# Tuning a minibinder against a DUF1877 family protein

Our target was a DUF1877 family protein from Paenibacillaceae.

Target sequence: MGMIGIYLAVHKEQIEQLAQGELLMEDMALDAFESLDIDKAWQAIHYVLCEDIHNGAPPMGYVVPMLDDQGLEFSEFGSFYLNHEQVIEASIAISAISEAAFRERYSLADLVENAVYPVVSDEDEQEFFDYLYANFVEIGRFYSKAATEGNGIIFYVS

Starting minibinder: SERRERIVLAIVRLLKALAPVMTPEDFRALYEAIMEALEREGYSDDSLAQVRFIYQFMYSRMQ

Predicted complex (target, then binder):
């Protein structure tokens, strides 16, 4: 049992309904939506991009979104939405980050020091980097497709 | 175990409910006591991480 980060691609009109409280996630057939499971990588990726466990300025704060004013009532560990315009902005920003740039931001020592989930003190530096970066690449693909298809995104931890 | 998972979820819900009505100092003391007890009882790293995440999330909103 762990905390798994999941993205859903949701049409922008449904995102607006969720934001207004006119639609509840509990009433959605979540298996009907395109999804991405990034396993336990979400908090560490967020930290690499934003240098904080929870806060993050746009656009990097949209990559693993935990925006206080865009929360949804669904999971015990948090559920958050992005509108279509935020997904476009994030997609562009993600595409601008090379593997080399991601590596320069990556510091296993900082992740351990700040107790960033799921890092342990004896983590293998290269293996954990590869794990994070592979998932970051998948996020980029997911955001690019969502942007093209007129979608917003829901991110939740389960 | 299913029993331990239910206990951890109950703890998570309790922390979320108490944070708005506690000082940051008392909330931290509560958290530390919970973690000490869970560690003593041999709860999994994943269980400890769930409690820690909720604590960190709620604590940041107090600041």
């Amino acid at each position: 049992m762990g905390m798994i980060g999941i993205y859903l691609a949701v049409h922008k009109e449904q995102i607006e309904q969720l934001a207004q409280g006119e639609l509840l996630m509990e009433d959605m057939a979540l298996d009907a939506f395109e999804s991405l499971d990034i396993d336990k990588a979400w908090q560490a990726i967020h930290y690499v991009l934003c240098e904080d466990i929870h806060n993050g300025a746009p656009p990097m704060g949209y990559v693993v979104p935990m925006l206080d004013d865009q929360g949804l009532e669904f999971s015990e560990f948090g559920s958050f939405y992005l509108n279509h315009e935020q997904v476009i902005e994030a997609s562009i920003a993600i595409s601008a980050i090379s593997e080399a740039a991601f590596r320069e931001r990556y510091s296993l020592a900082d992740l351990v020091e700040n107790a960033v989930y799921p890092v342990v003190s004896d983590e293998d530096e290269q293996e954990f980097f590869d794990y994070l970066y592979a998932n970051f690449v998948e996020i980029g693909r997911f955001y690019s497709k969502a942007a093209t298809e007129g979608n917003g995104i829901i991110f939740y931890v389960s | 175990s299913e029993r331990r998972e239910r206990i951890v979820l109950a703890i998570v819900r309790l922390l979320k409910a108490l944070a708005p009505v506690m000082t940051p100092e008392d909330f931290r003391a509560l958290y530390e006591a919970i973690m000490e007890a869970l560690e003593r009882e041999g709860y999994s790293d994943d269980s400890l991480a769930q409690v820690r995440f909720i604590y960190q999330f709620m604590y940041s909103r107090m600041q």

Nothing here was measured; the structures and all changes in binding were computational predictions.

## Round 1: Ala49Phe

We began with Ala49Phe, in the binder's third helix, and predicted affinity was lower. The alanine had rested against the target's Tyr117, and the much larger phenylalanine found no additional partner. Meanwhile, binder Val12 lost touch with target Phe77. The ring may have unsettled the fit without offering anything in return. The starting design remained the parent, meaning the best design so far.

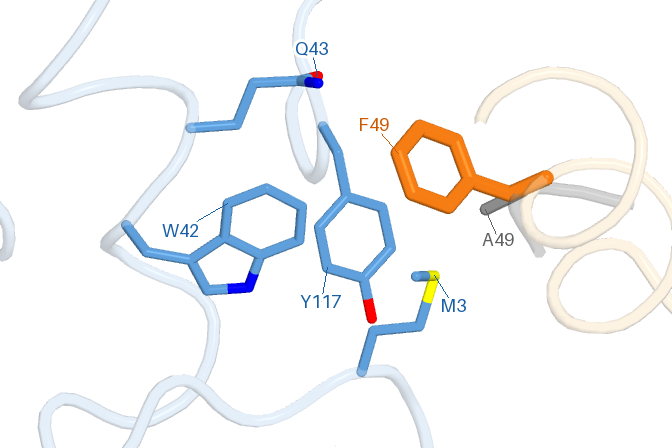
Ala49Phe, with the old side chain in gray, the new one in orange, and target residues Met3, Trp42, Gln43 and Tyr117 in blue. These views use one predicted model apiece and draw its polar contacts as dashes; only those that persist from model to model count as bonds in the text.

## Round 2: Lys16Tyr

Over in the first helix, Lys16Tyr gave far lower predicted affinity. The lysine had formed a salt bridge with target Glu76 and a hydrogen bond to that residue's backbone. With tyrosine, the binder could not be placed reliably, so we had no new contacts to inspect. Losing a positive charge opposite the glutamate was a plausible cause, and the lysine stayed.

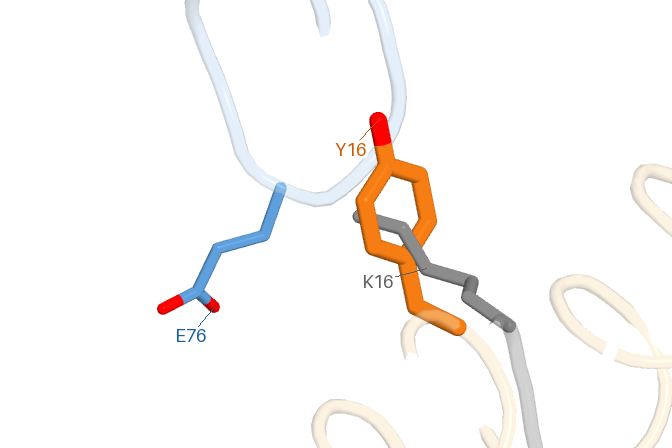
Lys16Tyr on the binder, shown with target Glu76.

## Round 3: Phe53Ala

Predicted affinity fell sharply with Phe53Ala, in the middle of the third helix. Consider where that ring had been: among the target's Met3, Trp42, His54 and Phe77, a largely aromatic and hydrophobic group. Alanine's methyl group presumably left much of that space empty, although the mutant complex was too uncertain to show it. We kept the phenylalanine.

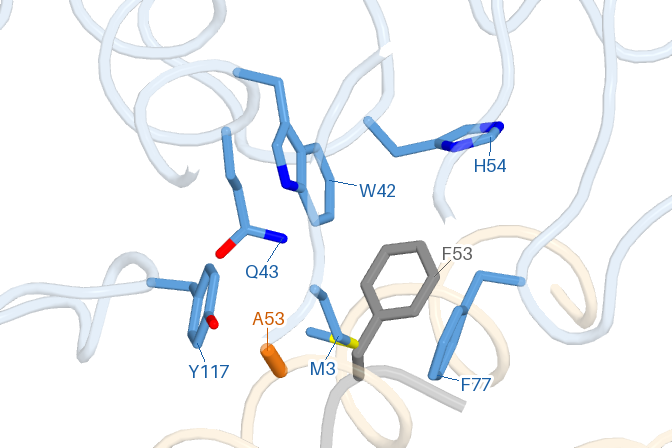
Phe53Ala with target residues Met3, Trp42, Gln43, His54, Phe77 and Tyr117.

## Round 4: Ala49Ser

Ala49Ser left predicted affinity about where it was, and the parent stood. Serine, close to alanine in size, lay against target Tyr117 too. Further along the helix, target His54 lost both its packing with binder Phe53 and its hydrogen bond to the backbone of binder Phe57. Notice that these contacts disappeared at no evident net cost.

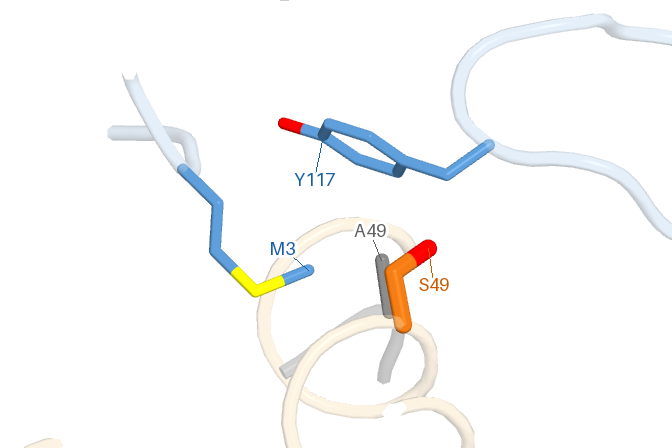
Ala49Ser alongside the target's Met3 and Tyr117.

## Round 5: Ser47Thr

Near the start of the third helix, Ser47Thr lowered predicted affinity and was dropped. Neither residue had a consistent partner on the target. Binder Phe53 and Phe57 lost the same links to target His54 as in round 4, so those losses alone hardly explained the result. One possibility was that threonine, which branches at its beta carbon, fitted this part of the helix less comfortably.

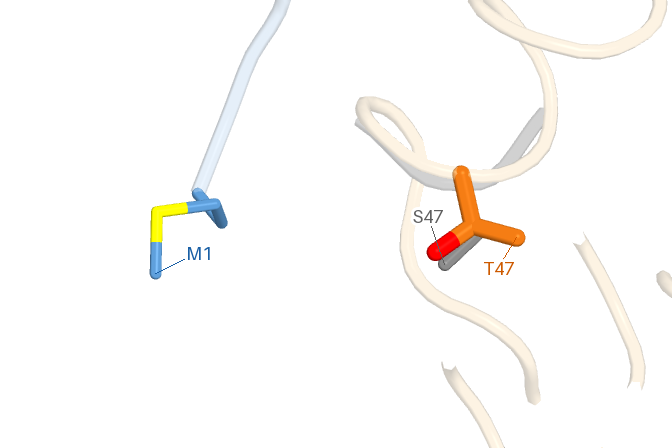
Ser47Thr, drawn with Met1 of the target.

## Round 6: Ser60Gly

With Ser60Gly, near the binder's C-terminus, predicted affinity was essentially unchanged. The serine had only grazed target His54, and glycine made no lasting contact. In this parent, at least, the side chain seemed to contribute little. With nothing gained, serine remained.

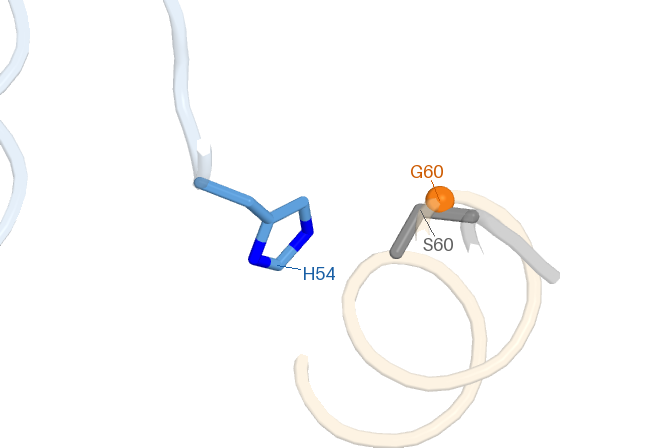
Ser60Gly and the target's His54.

## Round 7: Ser47Val

Ser47Val sent predicted affinity far lower and was discarded. The serine had made no regular contact with the target, yet valine left the whole binding arrangement in doubt. Now put this beside round 5. Both replacements were beta-branched, and valine also lacked a hydroxyl. That suggested a small polar residue here supported the binder's own local structure.

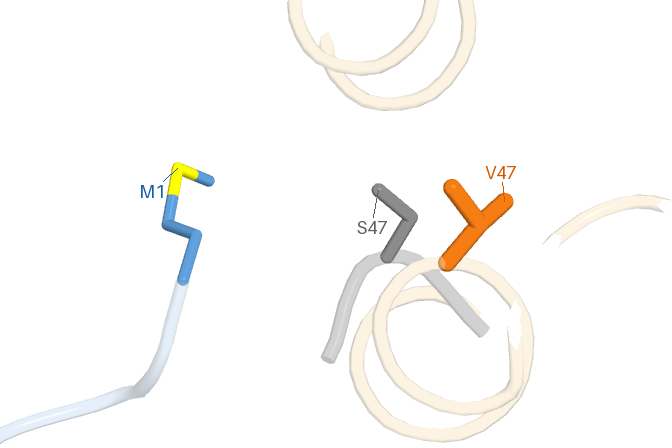
Ser47Val, with target Met1 in view.

## Round 8: Ile54Val

Next came Ile54Val in the third helix, for which predicted affinity was lower. Valine still touched target Phe77, as isoleucine had, but being one carbon smaller it may have fitted less snugly. Target His54 again lost its packing with binder Phe53 and its bond to the backbone of binder Phe57, though round 4 had tolerated that. Isoleucine kept its place.

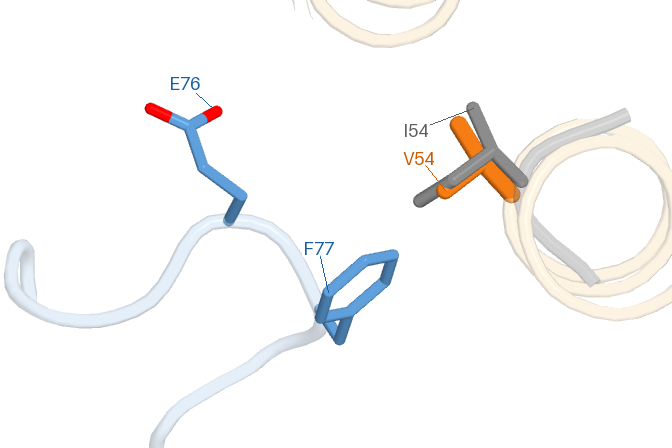
Ile54Val with Glu76 and Phe77 of the target.

## Round 9: Lys16Met

Lys16Met produced a much lower predicted affinity and was not kept. Methionine is long and flexible like lysine, but it can neither form a salt bridge with target Glu76 nor donate a side-chain hydrogen bond to its backbone. No dependable complex emerged. Two differently shaped neutral residues had now fared alike, pointing to lysine's charged amino group as the important feature.

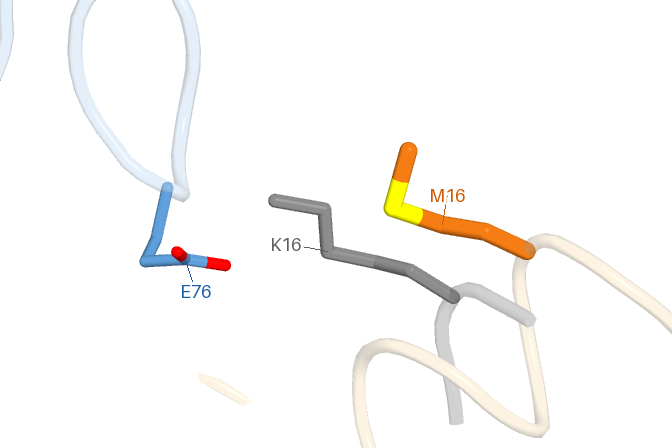
Lys16Met, shown with the target's Glu76.

## Round 10: Leu9Ala

Predicted affinity was far lower for Leu9Ala, in the first helix, so leucine stayed. It had leaned on target Phe77, whereas alanine held no contact. Its binder neighbours let go too: Val12 left target Phe77, and Arg13 lost its packing and salt bridge with target Glu76.

There were gains elsewhere, as binder Asp46 hydrogen-bonded to target Tyr117 and binder Phe53 met target Met66, but these did not compensate. The leucine apparently helped seat the first helix.

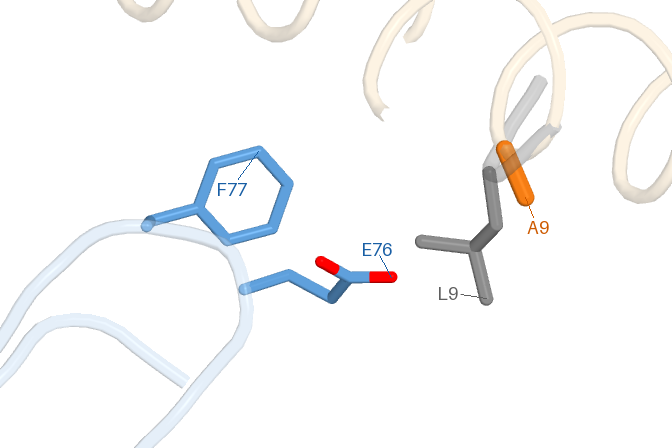
Leu9Ala together with target Glu76 and Phe77.

## Round 11: Gln50Trp

Back in the third helix, Gln50Trp brought a large drop in predicted affinity. Glutamine had been tucked against the target's Met3 and Phe77. You might expect such greasy neighbours to welcome tryptophan, but the mutant had no trustworthy placement on the target. The rigid indole was probably too bulky for the space, and we carried on with glutamine.

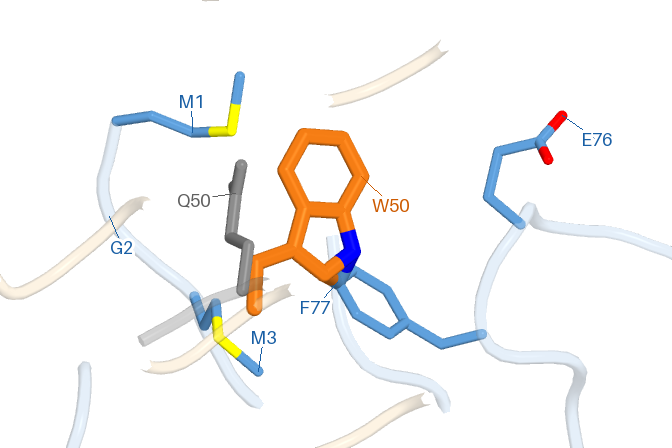
Gln50Trp with target residues Met1, Gly2, Met3, Glu76 and Phe77.

## Round 12: Glu5Ile

Glu5Ile, early in the first helix, made no appreciable difference to predicted affinity. Glutamate had lain against target Met1, and isoleucine merely brushed it. Since both the charge and most of the contact could go, this position looked peripheral. Our parent was still the starting sequence.

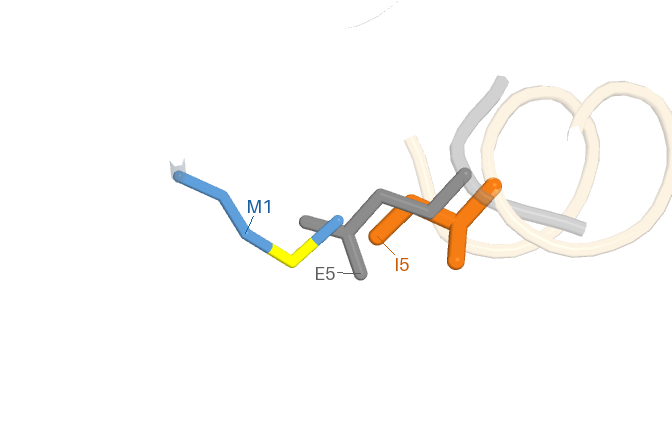
Glu5Ile and Met1 of the target.

## Round 13: Asp46Glu

For Asp46Glu, at the beginning of the third helix, predicted affinity was higher. Aspartate had touched target Met1 and Gly2 and formed a salt bridge with target Lys40. Glutamate preserved the bridge and exchanged the other contacts for packing and a hydrogen bond with target Tyr117. The charge was the same, so the benefit likely came from the reach of one extra methylene. This design became the parent.

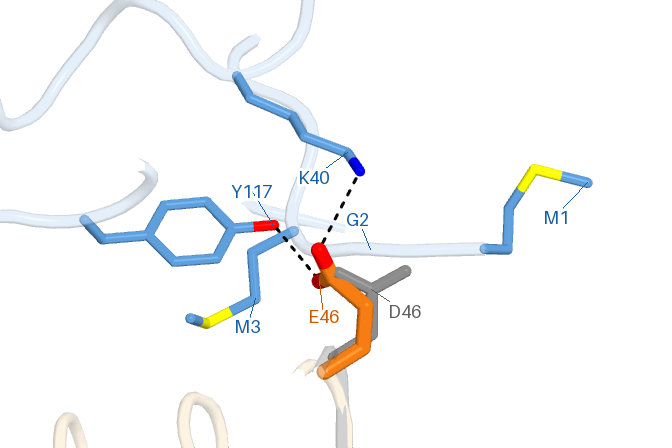
Asp46Glu with the target's Met1, Gly2, Met3, Lys40 and Tyr117.

## Round 14: Phe57Met

Adding Phe57Met, later in the same helix, raised predicted affinity. Phenylalanine had contacted target His54 and Phe80, with its backbone hydrogen-bonded to the histidine. Methionine retained only the packing against that histidine. Binder Phe53 gained target Met66 while losing target His54, and binder Val12 slipped off target Phe77.

A flexible side chain may have let the helix settle differently, but the contacts did not really account for the gain. Met57 joined Glu46 in the parent.

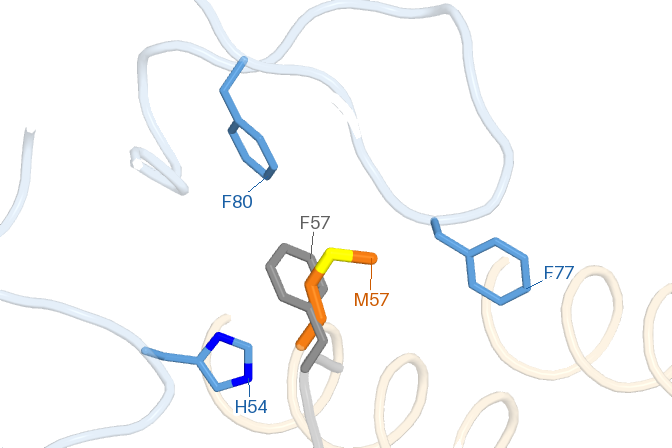
Phe57Met, drawn with target His54, Phe77 and Phe80.

## Round 15: Ala49Phe

Ala49Phe then came up again, now in a parent carrying Glu46 and Met57, and predicted affinity was higher. Where alanine had touched only Tyr117 on the target, the ring now spread across Val116, Tyr117 and Pro118. Around it, binder Asp45 reached target Val120 and binder Arg52 reached target Ala115, while binder Val12 returned to target Phe77.

Remember that this very mutation had lowered predicted affinity in round 1. The two intervening mutations perhaps positioned the helix so that the ring could lie along this target loop, though we could not tell whether one or both were needed. Phe49 was carried forward.

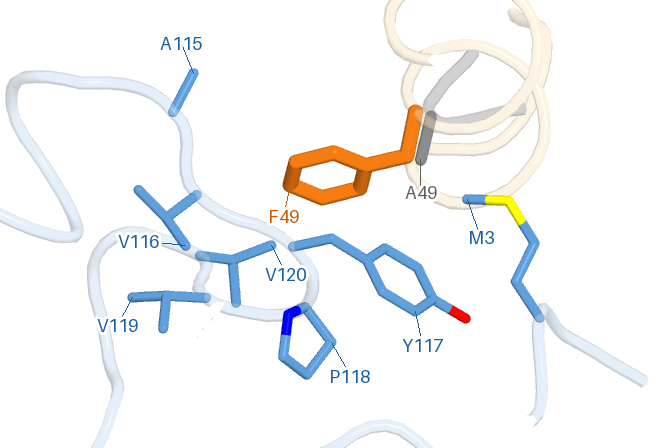
Ala49Phe with target Met3 and the target stretch from Ala115 to Val120.

## Round 16: Ser60Lys

Predicted affinity held roughly level with Ser60Lys. In this parent, the serine hydrogen-bonded to target Asn55 and Asp68. Lysine instead lay along target His54 and Asn55 and formed a salt bridge with the aspartate. Binder Glu46 recovered its bridge to target Lys40, which had lapsed in the parent, while binder Gln56 lost target Ile53. It looked like an even trade, and serine was retained.

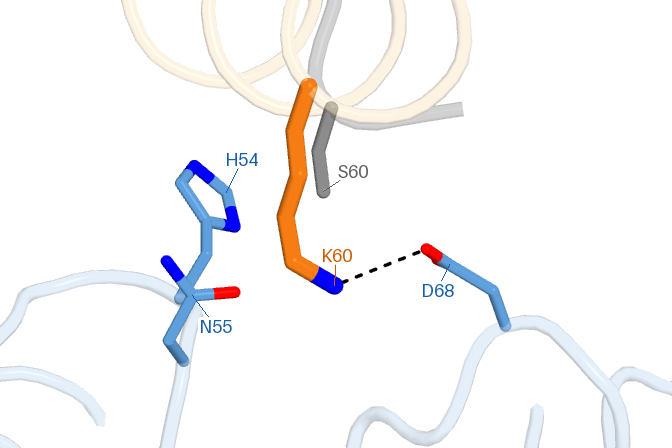
Ser60Lys with His54, Asn55 and Asp68 of the target.

## Round 17: Val12Leu

In the first helix, Val12Leu gave much the same predicted affinity as the parent. Both side chains rested on target Phe77, and no other contacts changed. Valine seemingly supplied enough hydrophobic surface already, and the mutation was not adopted.

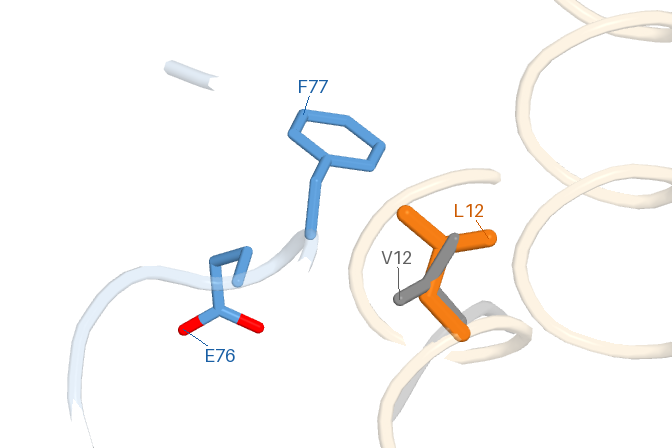
Val12Leu alongside target Glu76 and Phe77.

## Round 18: Phe53Met

With Phe53Met, predicted affinity was far lower, and the parent stood. The ring had been nestled among target Met3, Trp42, His54, Met66 and Phe77; of these, methionine kept only Trp42 and Phe77. Binder Met57 also lost its backbone hydrogen bond to target His54, which had reappeared in the parent. Taken with the alanine in round 3, this suggested that the pocket needed the breadth and flatness of a ring as well as hydrophobicity.

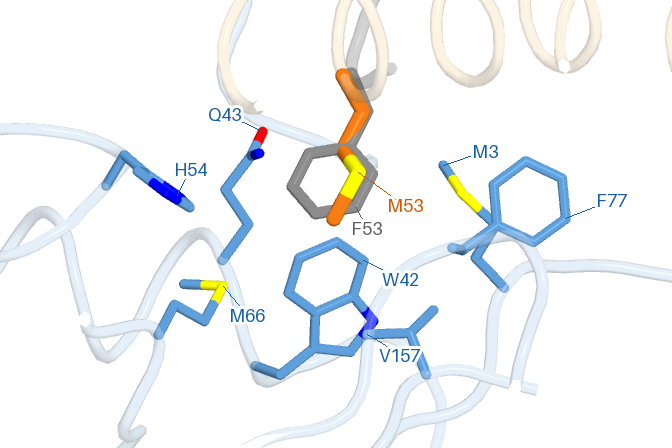
Phe53Met with target residues including Met3, Trp42, His54, Met66 and Phe77.

## The resulting design

The best design overall was the one from round 15, carrying Asp46Glu, Ala49Phe and Phe57Met. Its predicted affinity was far higher than that of the starting binder, and its interface was modelled with confidence.

Final sequence: SERRERIVLAIVRLLKALAPVMTPEDFRALYEAIMEALEREGYSDESLFQVRFIYQMMYSRMQ

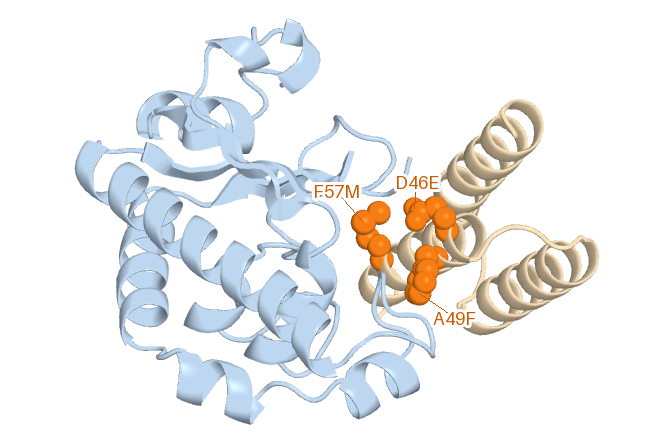
The whole final complex, with the target in pale blue, the binder in pale orange, and the side chains from Asp46Glu, Ala49Phe and Phe57Met as orange spheres.

## What this target wanted from a binder

So what should you take away? At the centre, the predictions favored an aromatic ring at binder position 53, in the pocket around target Trp42 and Phe77. Beside it, they preferred binder Gln50 to a bulky tryptophan and binder Ile54 to a smaller valine. On the first helix, they favored a positively charged Lys16 facing target Glu76 and a substantial aliphatic residue at position 9, with valine or leucine serving at 12.

Around that core, the predictions favored glutamate at binder position 46, long enough to reach target Tyr117, and methionine at 57 against target His54. With those in place, they also favored phenylalanine at 49 along the target loop from Val116 to Pro118. Binder positions 5 and 60 tolerated the replacements tried.

The changes to avoid in the binder, by these same predictions, were neutralizing Lys16, trimming Leu9 or Ile54, removing the ring at 53, crowding position 50 and putting a beta-branched residue at 47. And as position 49 showed us, a mutation's predicted effect could depend on the parent that received it.